Side chain by side chain: a minibinder against a Klebsiella amidase

The target is a hydantoinase/carbamoylase family amidase from Klebsiella, possibly just one domain of it: SWHHHPLDEALRNIGYKGERQPGDMAVDSYVELHIEQGPILDKEQIDIGVVTGVQGISWQEFTLRGVSNHAGTTPMSMRRDAGLAAAKIAVFARELALSLGGNQVATVGHFSVKPNLINVIPNHVVMSVDLRNTDNAILCLAEQQLAEFVAKTSQEEGVEITSRSLVRFNPVIFADEIVNAVEAEAERQALSYRRLPSGAGHDAQFMASVCPAGMIFVPCVDGISHNVKEHSAAKDLIAGANVLLQVVLQRAQRMD

The starting design is a minibinder of 63 residues: SRPQRLIVRIYQLDEDTGEYIPYGKPYEITDRNQEHFLPDEPGIYQYTIETESGRYIAVKFTI

In silico complex, binder last:
């Protein structure tokens, strides 16, 4: 036989009071429906994103300190050019991602130069490198190779470079049984679908550590992310909800 | 075998407190009567779907 938990106890067990503690949840599985917050599903005109996991993220900040001097009077061999050193790192970040291949990406999104004058060699740069991958071993390798190149560049250019990690999350891999169920259900309902990772950590990221978890994406209108106007059409939300419902029902029947 | 009867409880996020508050009354569903799975109003929702064995499937969505 079986029995129901009291409502307030069920809320506590699954974190309805806004708190989550790994291992405290008596939840069999977790499935989340979310908008993609990206362009792929909208541009490809795909109804359902079969989410395979969450990208790992490593945001590194580098502070480069060289020596300012006049561009016209400083011999090339005497320069300690923070601008050049930073540019070498930016180029390497791109080449690193391409050489590792697969799902590895790298972006230099912040780049601040001082004194920022046409006729003066920069003595100070702050720059960021955003590394992401769905494979943690490759993400770690990317971090290691970037750090080695930064150290080499520091010595070659005579520029002091310090670093700090701003953000670091491991990739998350969602449960095959849920990913496959979402895919099969999208197929059964004659909806278009594709597999893709999530670029953002949601509650499913945390739930994956305590139970089988997964996500379903629906397209964003115009494929815009981090914009006050991001949203999904009702038709797309309904399609996602229909897939979600059937996956939930399938999971429930297996627990008999 | 017969369809399992599932008990659905819906909660809506109270953005002022950060707590999930009951939304409507608990109800039963089967694979044959699932017409009102989405809430009618915008918001952030969590559902619990309780099986006859007493285990829970948790769901989250934003509309």
């Amino acid at each position: 036989s079986w029995h129901h938990h009291p409502l307030d106890e069920a809320l506590r067990n699954i974190g309805y009071k806004g708190e989550r503690q790994p291992g405290d949840m008596a939840v069999d599985s977790y499935v989340e429906l979310h908008i993609e917050q990206g362009p792929i599903l909208d541009k490809e005109q795909i109804d359902i994103g079969v989410v395979t996991g969450v990208q790992g993220i490593s945001w590194q900040e580098f502070t480069l300190r060289g020596v300012s001097n006049h561009a016209g009077t400083t011999p090339m061999s005497m320069r300690r050019d923070a601008g050049l050193a930073a540019a070498k790192i930016a180029v390497f970040a791109r080449e690193l991602a391409l050489s590792l291949g697969g799902n590895q990406v790298a972006t230099v999104g912040h780049f601040s130069v001082k004194p920022n004058l046409i006729n003066v060699i920069p003595n100070h740069v702050v720059m960021s490198v955003d590394l992401r991958n769905t494979d943690n071993a490759i993400l770690c390798l990317a971090e290691q190779q970037l750090a080695e190149f930064v150290a080499k560049t520091s010595q070659e250019e005579g520029v002091e470079i310090t670093s700090r990690s701003l953000v670091r999350f491991n990739p998350v891999i969602f449960a095959d049984e849920i990913v496959n169920a979402v895919e099969a259900e999208a197929e059964r309902q004659a909806l278009s679908y594709r597999r893709l990772p999530s670029g953002a950590g949601h509650d499913a990221q945390f739930m994956a550590s305590v139970c089988p978890a997964g996500m379903i994406f629906v397209p964003c209108v115009d494929g815009i992310s981090h914009n006050v106007k991001e949203h999904s059409a009702a038709k797309d939300l309904i399609a996602g909800a229909n897939v979600l419902l059937q996956v939930v029902l399938q999971r429930a029947q297996r627990m008999d | 075998s017969r369809p399992q009867r599932l008990i659905v409880r819906i909660y809506q996020l109270d953005e002022d407190t950060g707590e999930y508050i009951p939304y409507g009354k608990p109800y039963e569903i089967t694979d044959r009567n699932q017409e009102h799975f989405l809430p009618d109003e915008p918001g952030i929702y969590q559902y619990t779907i309780e099986t006859e064995s007493g285990r829970y499937i948790a769901v989250k969505f934003t509309i």

The site has two parts. The binder's fifth strand pairs with the target through backbone hydrogen bonds to target Asp28, Ser29, Val31 and Leu33. Alongside, binder side chains rest on a largely hydrophobic, helical stretch of the target that includes Leu244, Leu245, Val248 and Ala252.

All structures here are predictions, and each mutation's effect is computed from them rather than measured. Every mutant is built on, and compared with, the best design so far, called the reference. Mutations are always in the binder.

Ile57Thr changes a fifth-strand residue that lies against target Val248, Arg251, Ala252 and Met255. After this mutation, the binder is predicted to hold the target more loosely than the reference does. No reliable pose emerges, but a smaller, more polar side chain plausibly covers this patch less well.

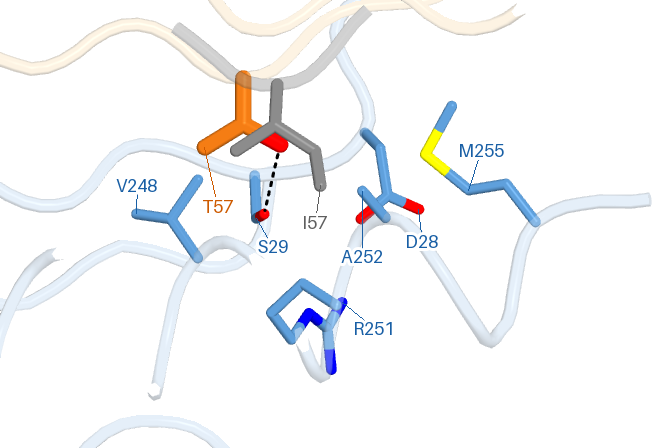
Ile57Thr near target Val248, Arg251, Ala252 and Met255, with the old side chain gray, the new one orange and target residues blue. The close-ups each come from a single predicted structure, whose polar contacts are dashed; the text counts only contacts that most of the models share.

Ile57Glu puts a charge in place of the same helix-facing isoleucine. With this change, predicted affinity decreases. The binder shifts, and the glutamate still reaches the helix and hydrogen bonds to target Ser29, but it sits close to target Asp28. Repulsion between the acids, and the cost of partly burying a charge, probably outweigh the new bonds.

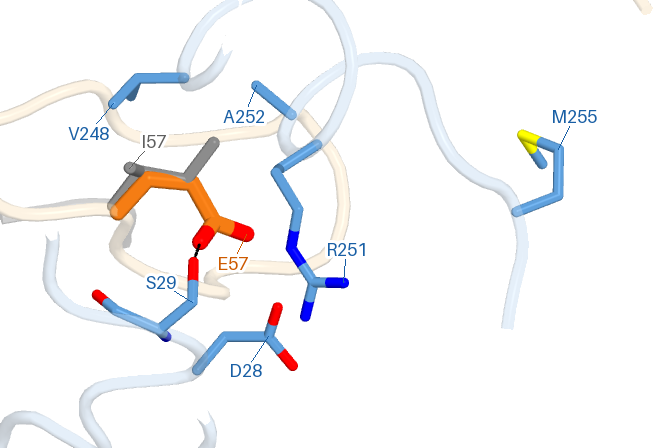
Ile57Glu among target Asp28, Ser29, Val248 and Arg251.

Asp31Ala and His36Leu alter two binder loop residues: the aspartate grazes target Leu249, and the histidine has no lasting contact. The pair is expected to raise affinity, and this mutant becomes the reference. In a shifted pose, binder Leu36 takes over target Leu245 from binder Phe37, while the alanine has no steady partner. Leucine against leucine is an appealing explanation, though neither mutation is tested alone.

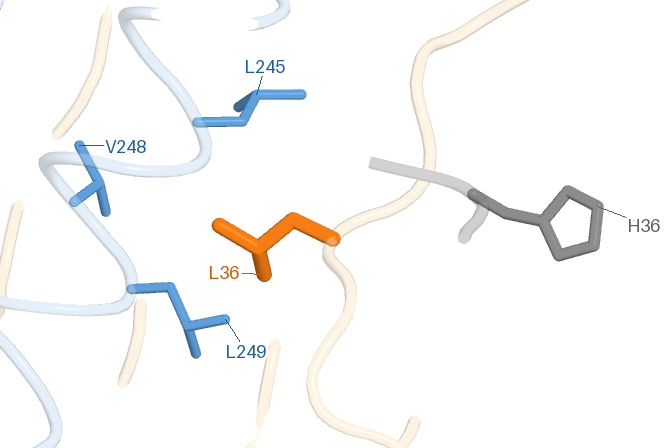
His36Leu beside target Leu245, Val248 and Leu249, with the old binder laid onto the new pose.

Leu6Met replaces a first-strand residue resting on target Ala252, and Glu19Asp shortens a second-strand residue with no regular contact. With both installed, the model predicts a roughly equivalent binder, so the reference stays. The methionine meets target Gln253 instead, and the aspartate stays unengaged. Extra packing elsewhere may balance the hydrogen bonds lost by binder Gln4 and Tyr56.

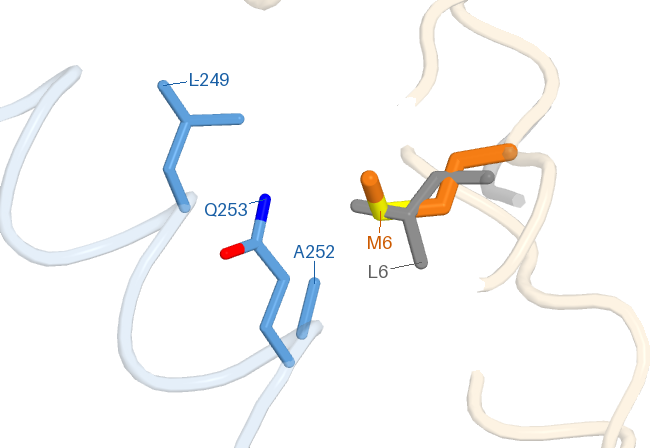
Leu6Met near target Leu249, Ala252 and Gln253.

Ala58Ile enlarges a fifth-strand residue that touches target Tyr30 and pairs with target Ser29 and Val31. With the reference as the baseline, it raises computed affinity and is carried forward. The isoleucine keeps those contacts and also reaches target Tyr16 and Val27. It likely fills hydrophobic space that alanine leaves open, and its branched shape suits a strand.

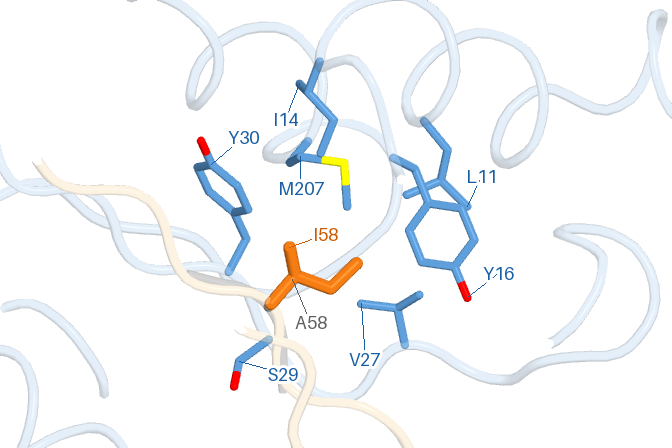
Ala58Ile among target Tyr16, Val27, Ser29 and Tyr30.

Gln34Lys swaps a loop glutamine that hydrogen bonds to target Gln253. After the swap, the modelled binder holds on more loosely than the reference does. The lysine lies against target Leu249 without that bond. A charge beside a hydrophobic side chain may be a poor trade, though contacts elsewhere change too.

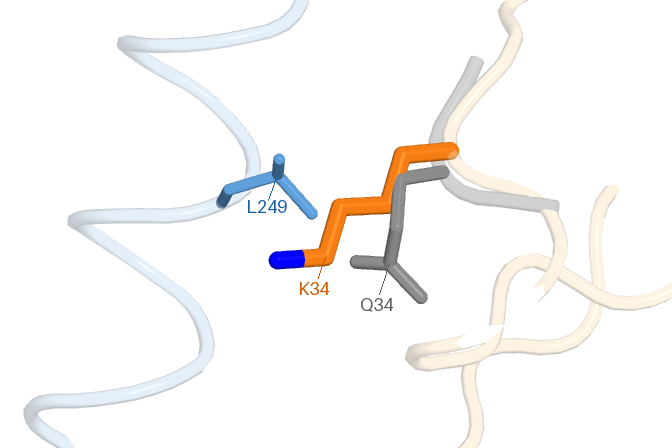
Gln34Lys beside target Leu249, with the old binder laid onto the new pose.

Leu36Asp and Lys60Phe affect both parts of the site. The loop leucine covers target Leu245, Val248 and Leu249, while the fifth-strand lysine lies along target Glu32 and forms a salt bridge with target Asp203. With these changes, predicted affinity falls sharply. The pose moves and the new aspartate loses hold of the helix. The phenylalanine keeps the strand pairing and touches target Tyr30, but cannot form the salt bridge. Either loss could be responsible, or both.

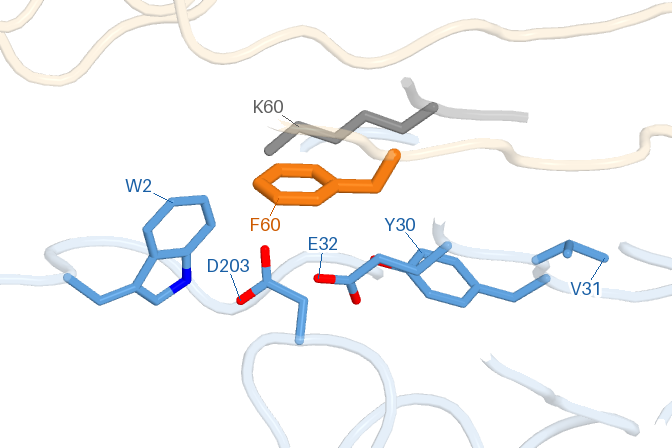
Lys60Phe near target Tyr30, Glu32 and Asp203.

Ile29Asp changes a third-strand residue that only brushes target Leu249 and Gln253, and Phe61Ile changes a fifth-strand residue set against target Leu33 and Leu244. Together they are expected to leave affinity about intact, and the pair is not kept. The aspartate makes no stable contact, and the new isoleucine meets the same two leucines, so the main packing seems to survive.

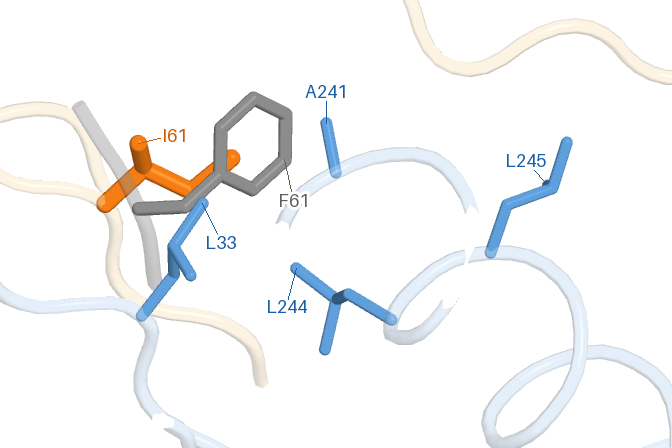
Phe61Ile among target Leu33, Ala241, Leu244 and Leu245.

Leu36Val shortens the loop residue over target Leu245, Val248 and Leu249, while Ile57Gln replaces the strand residue touching target Asp28, Val248, Arg251 and Ala252. With these installed, the design is predicted to be a far inferior binder. It cannot be placed on the target with confidence. Disturbing two hydrophobic contacts with the helix at once is a likely cause, but their shares are unknown.

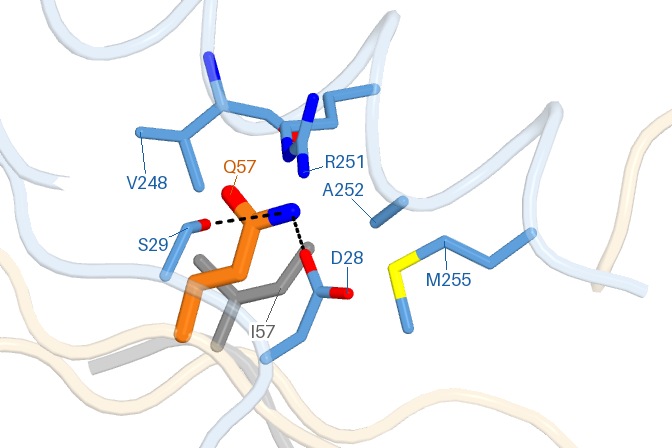
Ile57Gln near target Asp28, Val248, Arg251 and Ala252.

Tyr20Trp alters a second-strand residue lying on target Lys17, and Ile58Lys alters the one against target Tyr16, Val27 and Tyr30. Relative to the reference, the pair lowers modelled affinity. The binder shifts, the tryptophan meets target Pro22 instead, and the new lysine misses target Tyr16. A charge probably suits this hydrophobic spot poorly, although the tryptophan may contribute.

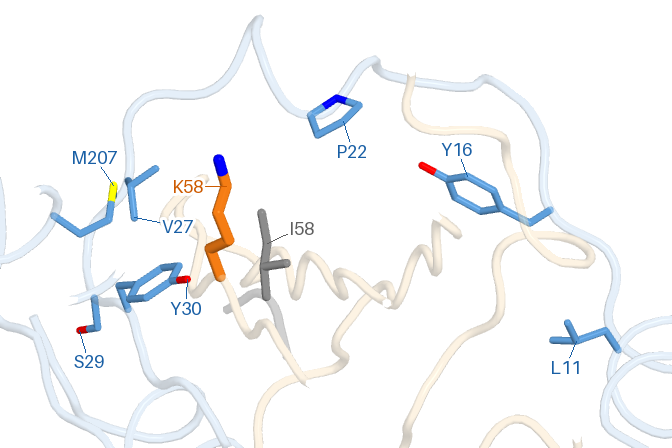
Ile58Lys among target Tyr16, Pro22, Val27 and Tyr30.

Glu50Asp shortens a fourth-strand residue just within reach of target Arg20, and Ile58Gln puts a polar group where isoleucine meets target Tyr16, Val27 and Tyr30. After both, the binder is expected to grip more loosely than the reference does. In a shifted pose, the aspartate gains a salt bridge with target Arg20, but the glutamine keeps only Tyr30 of those three partners. The lost packing may cost more than the bridge returns.

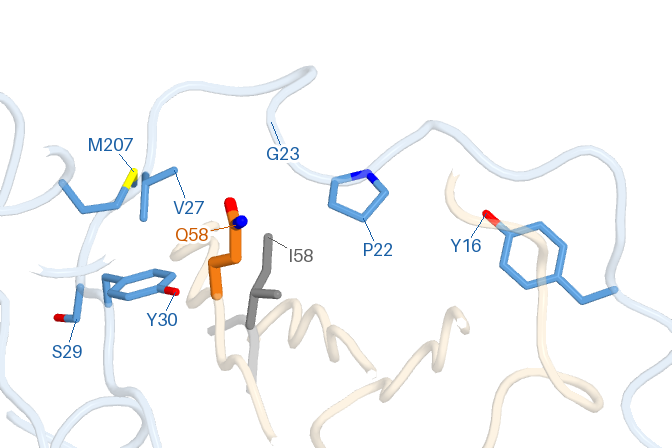
Ile58Gln near target Tyr16, Val27, Ser29 and Tyr30.

Ile58Gln alone replaces the same isoleucine, leaving binder Glu50 in place. In this case, predicted affinity decreases. The pose again moves, and contact with target Tyr16 and Val27 goes while the residue's backbone bonds remain. The glutamine is enough to cause a decline, which suggests that hydrophobic packing here matters on top of strand pairing.

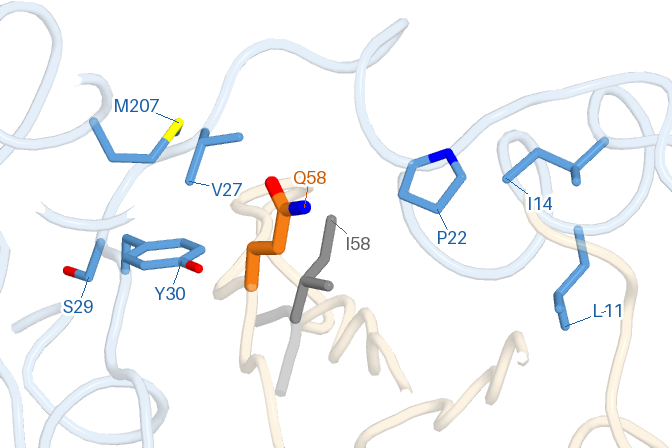
Ile58Gln near target Ile14, Val27, Ser29 and Tyr30.

Ile7Thr changes a first-strand residue with no consistent target contact. It is expected to leave affinity essentially intact, and the reference is unchanged. The threonine does not engage the target either, which is presumably why it matters little.

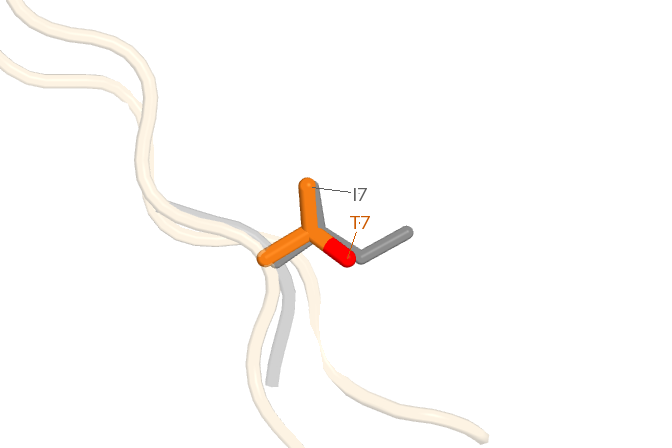
Ile7Thr, with no target residue close enough to draw.

Ile57Pro replaces the isoleucine against target Asp28, Val248, Arg251 and Ala252, and Ile63Trp enlarges the binder's terminal residue, which skims target Leu237 and Ala241. With both installed, the prediction is a much poorer binder, with no dependable pose. Proline lacks a backbone NH and tends to distort strands, making it the natural suspect, but the tryptophan cannot be cleared.

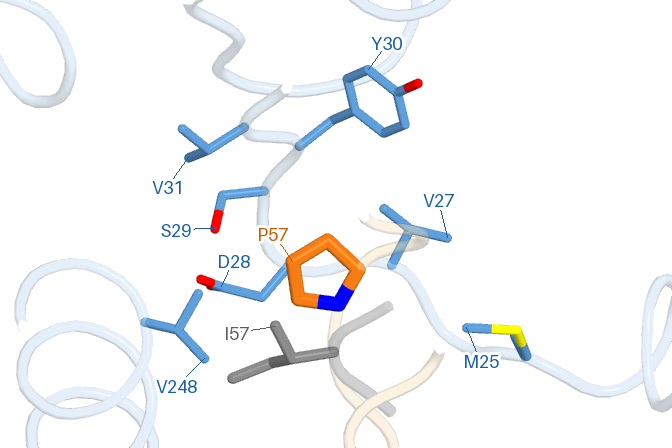
Ile57Pro beside target Asp28, Ser29, Tyr30, Val31 and Val248.

Leu6Tyr puts an aromatic ring where the first-strand leucine touches target Ala252 and Gln253. Against the reference, it greatly lowers computed affinity. The tyrosine still meets the helix, at target Leu249 and Ala252, and the contacts do not explain so large a drop. The rigid ring may fit less easily than leucine or flexible methionine.

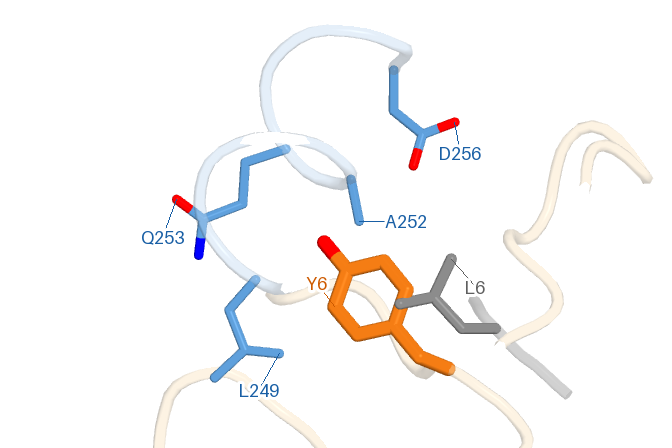
Leu6Tyr near target Leu249, Ala252, Gln253 and Asp256.

Phe61Ile, now on its own, replaces the ring lying against target Leu33 and Leu244. After this mutation, the binder is predicted to hold on more tightly, and it becomes the reference. The isoleucine keeps both partners, binder Thr62 gains a backbone hydrogen bond with target Leu33, and binder Leu36 reaches target Leu244. The smaller side chain may let the strand pair further along, a benefit that Ile29Asp perhaps masks in the earlier double mutant.

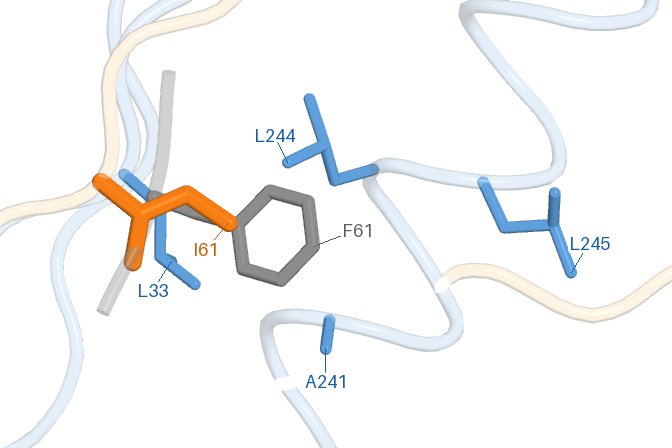
Phe61Ile among target Leu33, Ala241, Leu244 and Leu245.

The best design overall carries Asp31Ala, His36Leu, Ala58Ile and Phe61Ile. Its interface is confidently modelled, and it is predicted to bind far better than the start.

Its sequence is: SRPQRLIVRIYQLDEDTGEYIPYGKPYEITARNQELFLPDEPGIYQYTIETESGRYIIVKITI

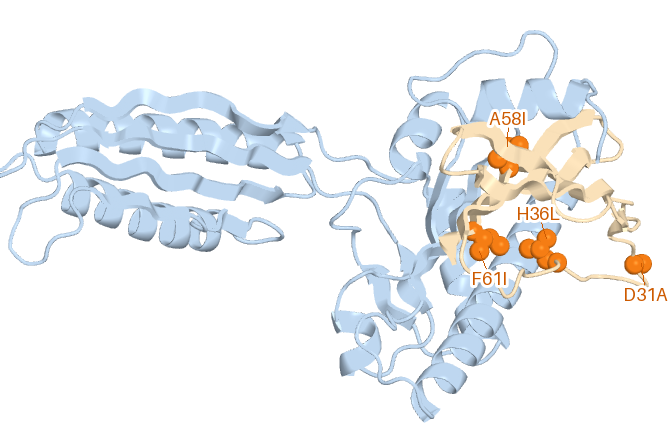
The final complex, with the target pale blue, the binder pale orange and side chains that differ from the start as orange spheres.

Against this target, the predictions favor a binder that pairs a strand with the target's while covering the neighboring helix with aliphatic side chains. Binder positions 56, 58, 60 and 62 supply the backbone bonds. On that strand, isoleucine is preferred at 57 against target Val248 and Ala252, at 58 against target Tyr30, and at 61 against target Leu33 and Leu244. Binder Leu36 on the helix and binder Lys60 opposite target Asp203 also look valuable, though that evidence comes from double mutants. Binder position 6 takes leucine or methionine.

The predictions argue against polar or charged side chains at binder positions 57 and 58, tyrosine at 6 and lysine in place of glutamine at 34. Less certainly, they also disfavor an acid at 36 and proline within the pairing strand.